# Mutating a nanobody against a bacterial excisionase family protein

The target was a bacterial excisionase family DNA binding protein.

Target sequence: MRSAPKPASVTIAELAEQWGCSDKTVRRLISSGQLPAYRVGKRLIRILQEDADSFARRIPSAKVVA

Starting nanobody (VHH), numbered sequentially along the chain: QVQLVESGGGLVQPGGSLRLSCAASGRDVSRYSSYANAWFRQAPGQGLEAVATIDSSGSETYYADSVKGRFTISRDNSKNTLYLQMNSLRAEDTAVYYCAALEEYSSKDDYWGQGTLVTVSS

Backbone model:
């Protein structure tokens, strides 16, 4: 039996580290609407881990590079 | 060292209202006022969705388009409690609602509640 995933979110910098890409690459994906994100306060952007994983699964080849 | 407990969920008819609460407690609860807070939800068979966020001072809020105008997030730092006022509820609002305390610089120190179920059904 597989347990339900716990809610989790990451900062832009954390996701860039996960993916091995620049912060700018992550920001571009957010601004283009390809990667869902939500704002916390004036400057903080968070990305749900499951949205990040879902985006990565949709890539037909290695496209998450600057 | 911070525990979050949601309450206020239940069964409600379409068009109705509910108010969810998220009480923070624990050894480090005095630091609650430095966290930003958020409500998330997960409908049956769906992924997790951010519903509303509020910064640590309570002055900056954000809402998902699907709830804008119907839901209001607020916080009371003197009671270490986060609220979600849900009005004009619809069947599609049926979900488990989670509260979160989010650290501004790193997700490693975030805290999440265990969820409270909201069912909107006639």
């Amino acid at each position: 039996m597989r347990s339900a995933p716990k809610p989790a979110s990451v900062t832009i910098a954390e996701l860039a580290e996960q993916w091995g890409c620049s912060d700018k690459t992550v920001r571009r994906l957010i601004s283009s609407g390809q990667l869902p994100a939500y704002r916390v306060g004036k400057r903080l952007i968070r990305i749900l881990q499951e949205d990040a994983d879902s985006f990565a699964r949709r890539i037909p080849s290695a496209k998450v590079v600057a | 060292q911070v525990q979050l407990v949601e309450s206020g969920g239940g069964l409600v008819q379409p068009g109705g209202s509910l108010r969810l609460s998220c009480a923070a407690s624990g050894r480090d609860v005095s630091r609650y006022s430095s966290y930003a807070n958020a409500w998330f939800r997960q409908a049956p068979g769906q992924g997790l969705e951010a519903v509303a966020t509020i910064d640590s001072s309570g002055s900056e809020t954000y809402y998902a388009d699907s709830v804008k105008g119907r839901f209001t997030i607020s916080r009371d730092n003197s009671k270490n409690t986060l609220y979600l006022q849900m009005n004009s509820l619809r069947a599609e609002d049926t979900a488990v609602y989670y509260c979160a305390a989010l650290e501004e610089y790193s997700s490693k120190d975030d805290y999440w509640g265990q969820g409270t179920l909201v069912t909107v059904s006639s």

All structures and binding effects here were computed, and none was tested experimentally.

## Design 1: L102->I/S106->G

Both mutations lay in the binder's CDR3 loop. L102 had rested against target V40 and R46, while S106 had grazed target E14 and R46.

The design ranked better than the start and became the running best. I102 and G106 made only light contact, but the pose shifted. Binder E60 gained a salt bridge to target K42, and framework residues Y98 and W112 met target P5, although binder S107 lost its hydrogen bond to target S9. The benefit may have come from this repositioning, with neither mutation separately credited.

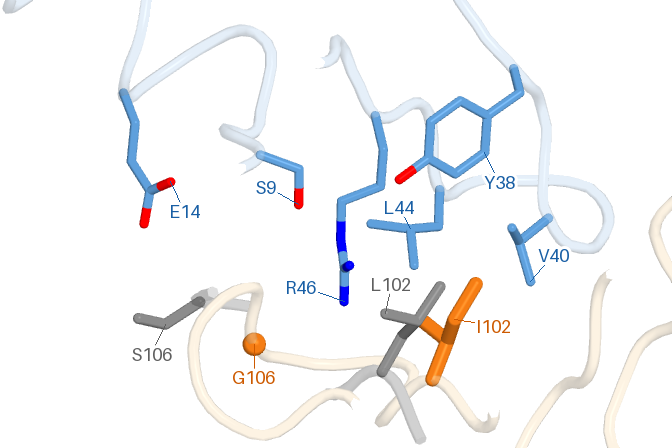
L102->I/S106->G, with old side chains in gray, new ones in orange, and target residues including E14, V40 and R46 in blue. Here and below, any dashes link polar atoms that lie close in one sampled model; the discussion ignores those that don't recur across predictions.

## Design 2: E60->L/I102->E/E104->W/G106->E

E60, in CDR2, had contacted target G41 and formed the salt bridge to K42. In CDR3, I102 had brushed target Y38, V40 and R46, E104 target L44, and G106 target R46.

This combination ranked far worse than the running best, and the binder could not be placed reliably. Removing a charge pair and putting a carboxylate beside the nonpolar target V40 were both plausible causes.

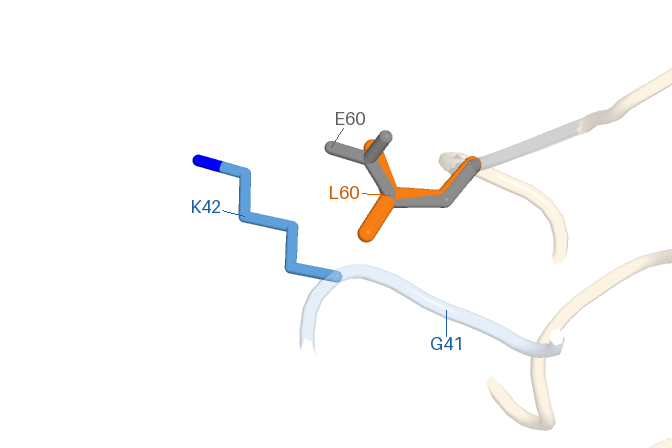
E60->L laid onto the earlier design's pose, beside target G41 and K42.

## Design 3: Y62->Q

The CDR2 tyrosine replaced here had lain against target R39 and G41.

The mutation was predicted to impair binding and was dropped. Q62 kept the contact with target R39 but not G41. Binder E60 also lost its salt bridge to target K42, and binder W112 its contact with target P5, suggesting that glutamine supported the overall pose less well.

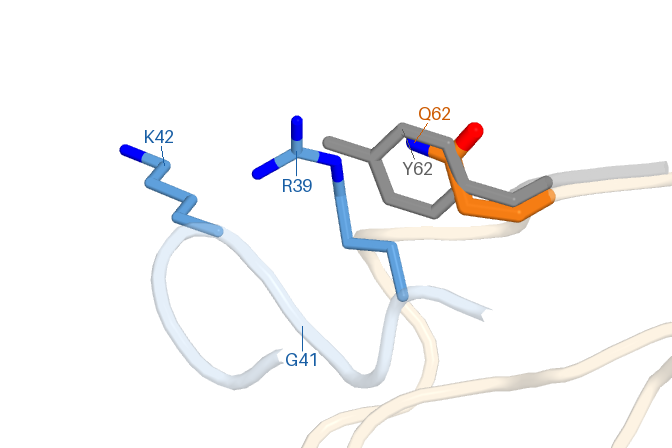
Y62->Q with target R39, G41 and K42.

## Design 4: D110->L

D110, in CDR3, had formed a salt bridge with target R46.

The leucine variant was a poorer predicted binder. L110 settled against target A8 and S9, and nearby CDR3 residues gained contacts, including a backbone hydrogen bond from K108 to target S9. These apparently did not make up for losing the salt bridges to target R46 and, through binder E60, to target K42.

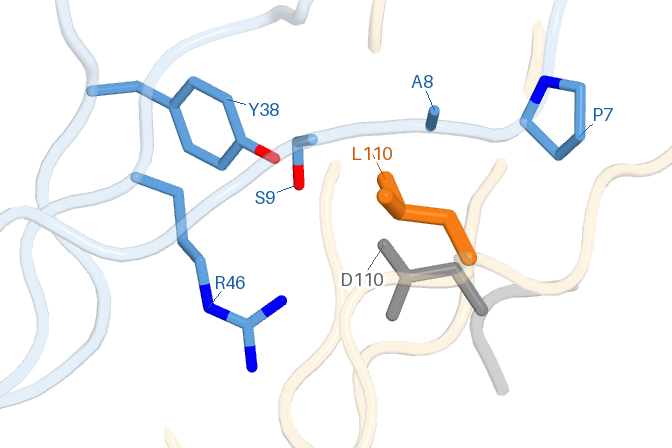
D110->L among target P7, A8, S9, Y38 and R46.

## Design 5: D55->T/D110->N

D55, in CDR2, had only skimmed target G41. Binder D110, the partner of target R46, now became a neutral amide of similar size.

The pair ranked worse than the running best. T55 remained marginal, N110 only brushed target S9 and R46, and binder E60 traded its salt bridge with target K42 for a hydrogen bond to that residue's backbone. Together with design 4, this suggested that target R46 favored an acidic partner, although the effect of T55 was not isolated.

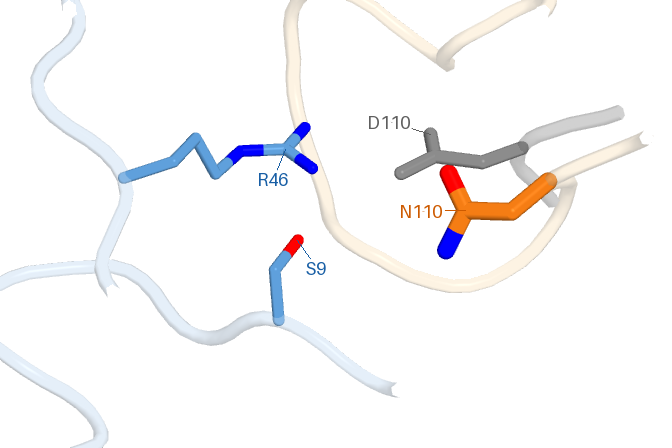
D110->N near target S9 and R46.

## Design 6: Y105->D/K108->P

Neither of these CDR3 residues had kept a steady contact with the target.

The design was predicted to bind more tightly, and both mutations were carried forward. In a shifted pose, D105 made a salt bridge and a backbone hydrogen bond to target R46, taking over from binder D110 and E103. P108 lay against target P7. CDR2 also gained polar contacts, from E60 and T61 to target R39 and from Y62 to the backbone of target A37. Aspartate may have offered a better placed charge, while proline may have stiffened the loop.

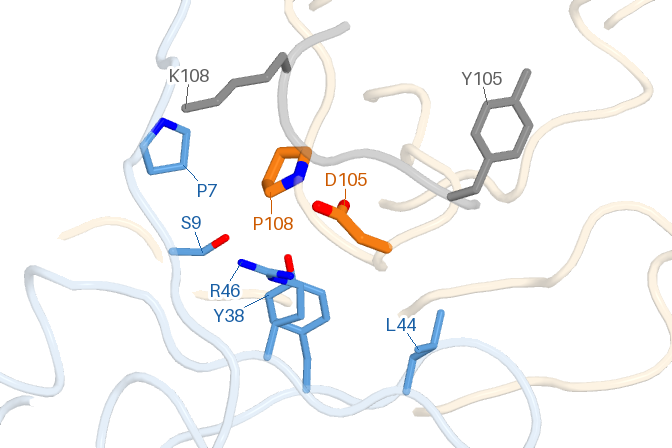
Y105->D/K108->P near target P7, S9 and R46, with the old binder laid onto the new pose.

## Design 7: D110->G

In the new pose, binder D110 had retained only a glancing contact with target K6.

Removing its side chain was predicted to improve binding, giving a new running best. G110 still only grazed target K6, but binder P108 gained contact with target S9, and binder W112 with target K6. Unlike in designs 4 and 5, the acid was probably dispensable because binder D105 now paired with target R46. A residue's value can change when its neighbors do.

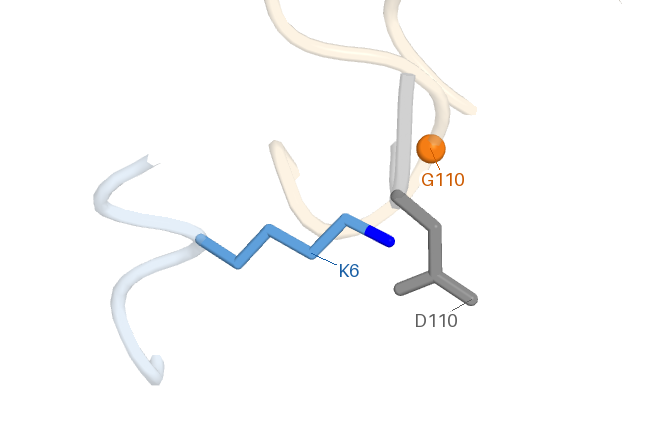
D110->G beside target K6.

## Design 8: T53->E

T53, in CDR2, had hydrogen-bonded to the backbone of target R39 while resting against target V40.

This single mutation ranked far worse and left no dependable model of the complex. Threonine offers a hydroxyl and a methyl group in little space. The longer, charged glutamate cannot donate the same hydrogen bond and probably fitted poorly there.

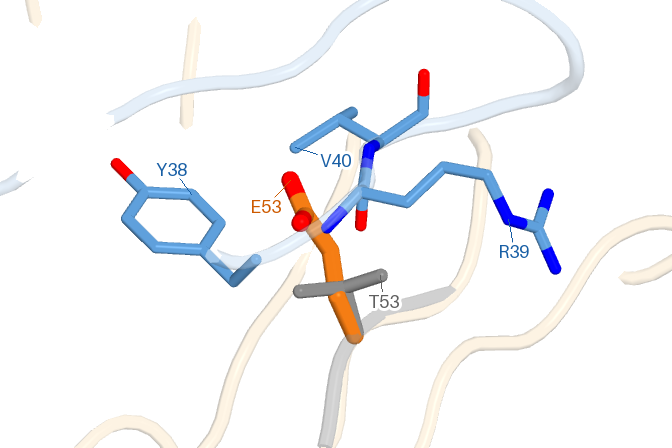
T53->E laid onto the earlier design's pose, with target Y38, R39 and V40.

## Design 9: D105->E/P108->N

Binder D105 had held target R46 through both its charge and its backbone, and binder P108 had sat against target P7 and S9.

The variant was predicted to bind far more weakly. E105 and N108 made only faint contacts, and binder G106 lost a backbone hydrogen bond to target Y38. Keeping the negative charge was not enough: the longer acid, the loss of proline, or both may have disturbed the loop.

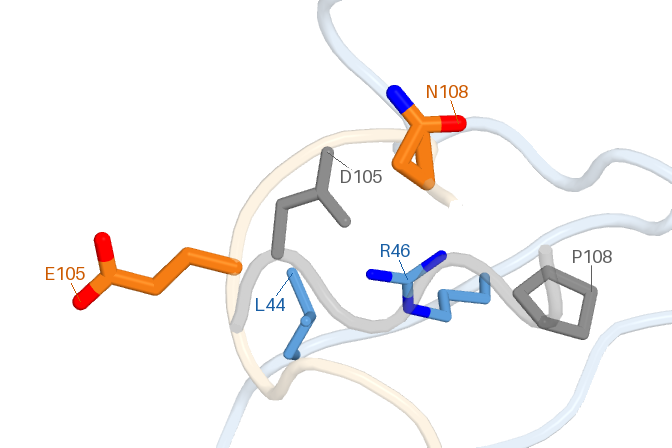
D105->E/P108->N near target L44 and R46, with the old binder laid onto the new pose.

## Design 10: A36->F/D55->M/Y62->F/S107->Q

Binder Y62 had hydrogen-bonded to the backbone of target A37 and leaned on target Y38 and R39. The others had made light contact: A36 in CDR1 with target V40, D55 with target G41, and S107 in CDR3 with target S9, Y38 and R46.

The result was a much poorer predicted binder whose placement was uncertain. Phenylalanine lacks tyrosine's hydroxyl, and the other mutations all added bulk, so lost hydrogen bonding or crowding could have contributed.

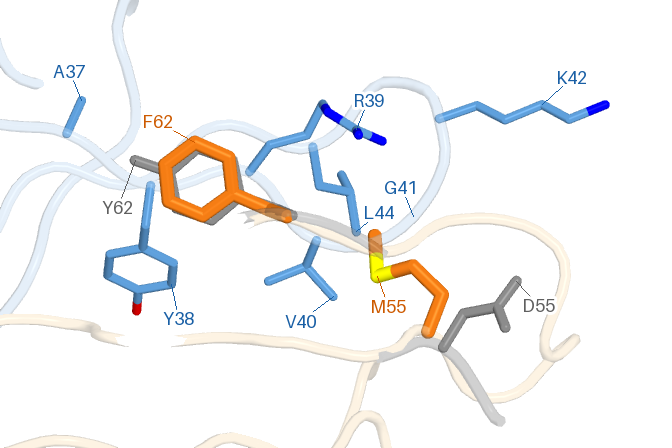
D55->M/Y62->F laid onto the earlier design's pose, along target A37 to K42.

## Design 11: T53->Y/D55->Y/E60->W/E104->F

All four binder positions became aromatic. T53 had engaged target R39 and V40, and E60 had formed a salt bridge with target R39 while contacting G41 and K42. D55 and E104 had brushed target G41 and L44, respectively.

These mutations were predicted to impair binding severely, and no reliable pose emerged. Large rings may have crowded CDR2 against the target while removing its polar contacts.

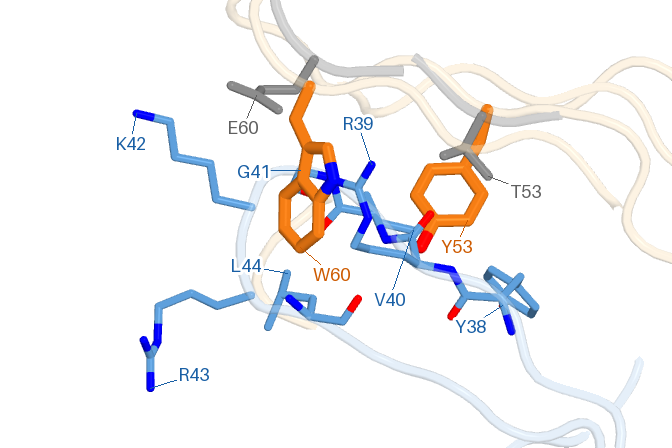
T53->Y/E60->W laid onto the earlier design's pose, along target Y38 to L44.

## Design 12: Y32->F/N37->L/Y62->N/I102->L

Y32 and N37, in CDR1, had made no lasting target contact. Binder Y62 had engaged target A37, Y38 and R39, and binder I102 had lain against target V40.

This design ranked better and became the running best. N62 stayed against target R39 and hydrogen-bonded to the backbone of target G41, although binder E60 and T61 lost their polar contacts with R39. L102 kept the contact with target V40, while F32 and L37 still made no steady contact. The short amide may have suited the target loop, but indirect effects of the other mutations could not be excluded.

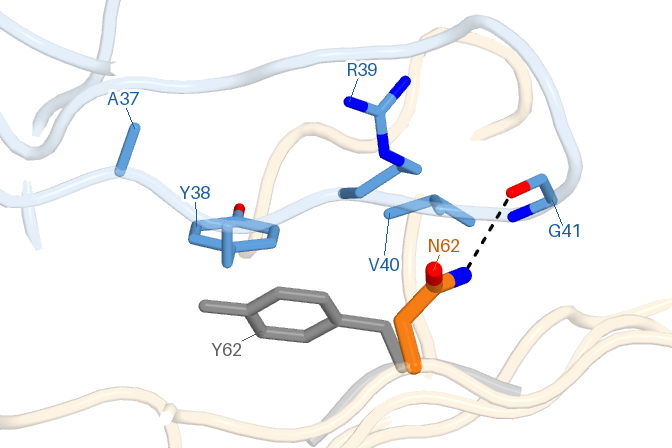
Y62->N alongside target A37 to G41.

## Design 13: G106->F/P108->D

In CDR3, the backbone of G106 had hydrogen-bonded to target Y38, and P108 had rested on target P7 and S9.

The pair ranked far worse than the running best. Neither new residue kept a steady contact, binder D105 lost its hold on target R46, and binder L102 left target V40. Glycine permits unusual backbone angles and proline restricts them, so replacing both probably reshaped the loop.

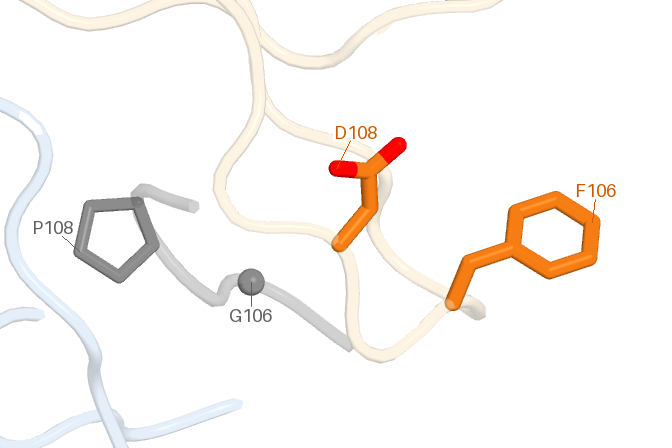
G106->F/P108->D with the old binder laid onto the new pose and no target residue near enough to draw.

## Design 14: G106->E

Here binder G106, the hydrogen-bond partner of target Y38, was changed alone.

Predicted binding was far weaker. E106 made a backbone hydrogen bond to target R46, but its charge lay close to the likewise negative target E14. Binder D105 lost its salt bridge, and binder L102 its contact with target V40. Repulsion probably compounded the cost of adding a side chain here.

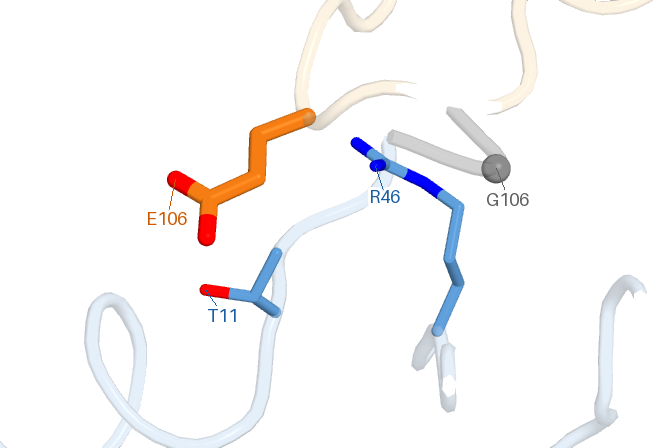
G106->E near target T11 and R46, with the old binder laid onto the new pose.

## Design 15: S107->Q/P108->F

Binder S107 had lightly touched target S9, Y38 and R46, while its neighbor P108 had sat against target P7 and S9.

This was a far poorer predicted binder. Q107 pressed against target R46 and F108 against target Y38, but binder D105 lost its salt bridge to R46. The larger side chains seemed to gain contact at the expense of a more valuable charge pair.

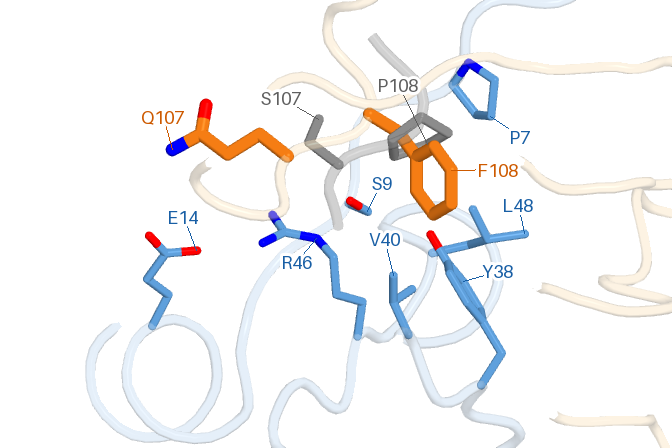
S107->Q/P108->F with target residues including P7, S9, Y38 and R46.

## Design 16: G106->S

Binder G106, whose backbone had bonded to target Y38, received a small, neutral side chain.

The design ranked worse. S106 preserved the hydrogen bond and reached target V40, yet binder L102 lost its own contact with V40 and binder D105 its salt bridge to target R46. Serine cost less than glutamate, but their shared losses suggested that this loop arrangement depended on glycine.

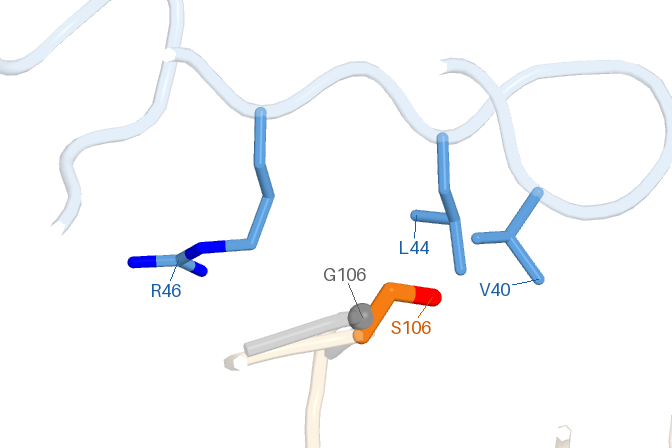
G106->S with target V40, L44 and R46.

## Design 17: A36->F

A36, in CDR1, had only just reached target V40.

The variant ranked about the same, so the running best kept alanine. F36 nestled against target V40 and L44, and the contacts did not explain why this brought no gain. The result did suggest that F36 alone had not caused the drop in design 10.

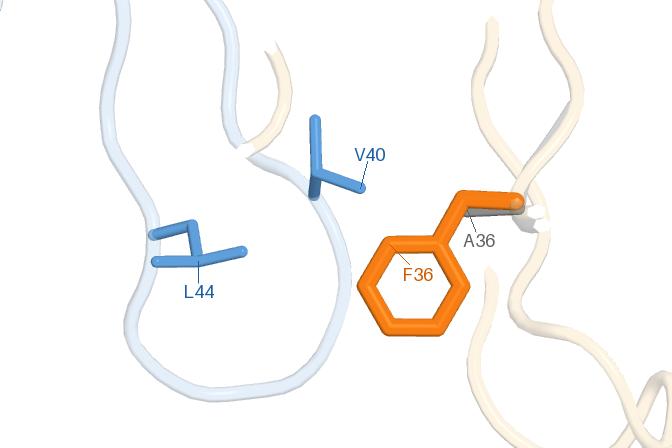
A36->F beside target V40 and L44.

## Design 18: N62->Y/E103->D/G106->S/G110->D

Binder positions 62, 106 and 110 reverted to their starting residues. N62 had engaged target R39 and G41, G106 had bonded to target Y38, and G110 had grazed target K6. E103, in CDR3, had lacked a steady partner.

The combination was predicted to impair binding greatly. Y62 regained its contacts with target A37 and Y38, while D103 made a backbone hydrogen bond and D110 a salt bridge to target R46. However, S106 made no steady contact, binder D105 lost its backbone bond to R46, and binder T53 and L102 both left target V40. The recovered polar contacts apparently could not offset these losses.

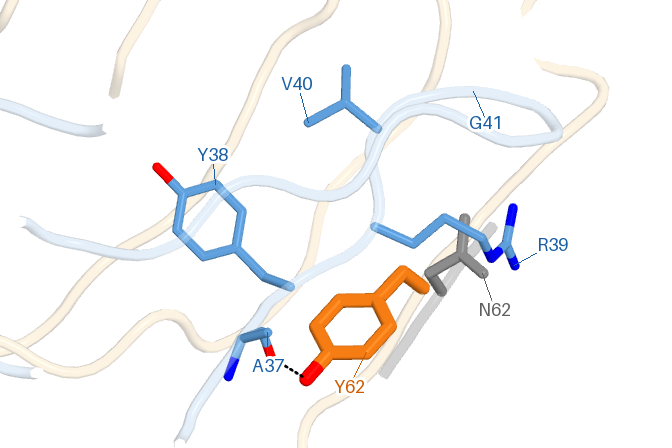
N62->Y alongside target A37 to G41.

## Design 19: T53->A/S107->G

Both mutations removed a binder hydroxyl. T53 had bonded to the backbone of target R39 and contacted V40, whereas S107 had only skimmed target S9, Y38 and R46.

The design ranked far worse, with no trustworthy pose. As in designs 8 and 11, losing threonine's hydrogen bond and close fit was a likely cause, though G107 may also have loosened CDR3.

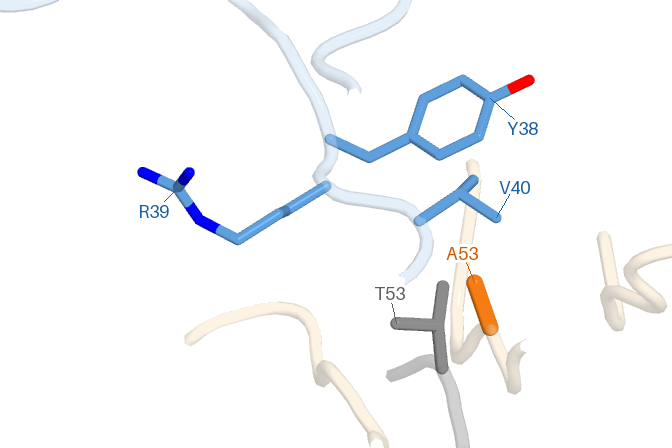
T53->A laid onto the earlier design's pose, with target Y38, R39 and V40.

## What this target wants from a binder

Design 12 was the overall best, ranking far better than the start with a confidently modeled interface. It carried Y32->F/N37->L/Y62->N/Y105->D/S106->G/K108->P/D110->G, with position 102 back at leucine.

Final sequence: QVQLVESGGGLVQPGGSLRLSCAASGRDVSRFSSYALAWFRQAPGQGLEAVATIDSSGSETNYADSVKGRFTISRDNSKNTLYLQMNSLRAEDTAVYYCAALEEDGSPDGYWGQGTLVTVSS

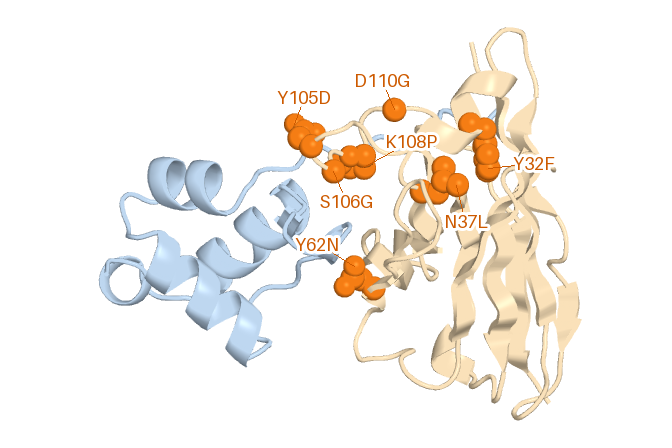
The whole final complex, with the target pale blue, the binder pale orange, and side chains that differ from the start as orange spheres.

In CDR3, the predictions favored aspartate at 105 to pair with target R46, glycine at 106 beside target Y38, and proline at 108 against target P7 and S9. An aliphatic residue at 102 covered target V40, and glycine was preferred to aspartate at 110 once D105 supplied the charge.

In CDR2, they favored compact hydrogen-bond donors facing the target backbone: threonine at 53 for R39 and, less certainly, asparagine at 62 for G41. Binder E60 supplied an acid for target K42. The framework, whose contact residues were never varied, provided largely nonpolar surface, with F40 and A50 against target Y38, and L48, Y98 and W112 along target A4 to P7.

The predictions argued against replacing binder T53, adding a side chain at 106 (especially an acid near target E14), and loading CDR2 or positions 107 and 108 with bulk. New contacts did not compensate when target R46 lost its acidic partner.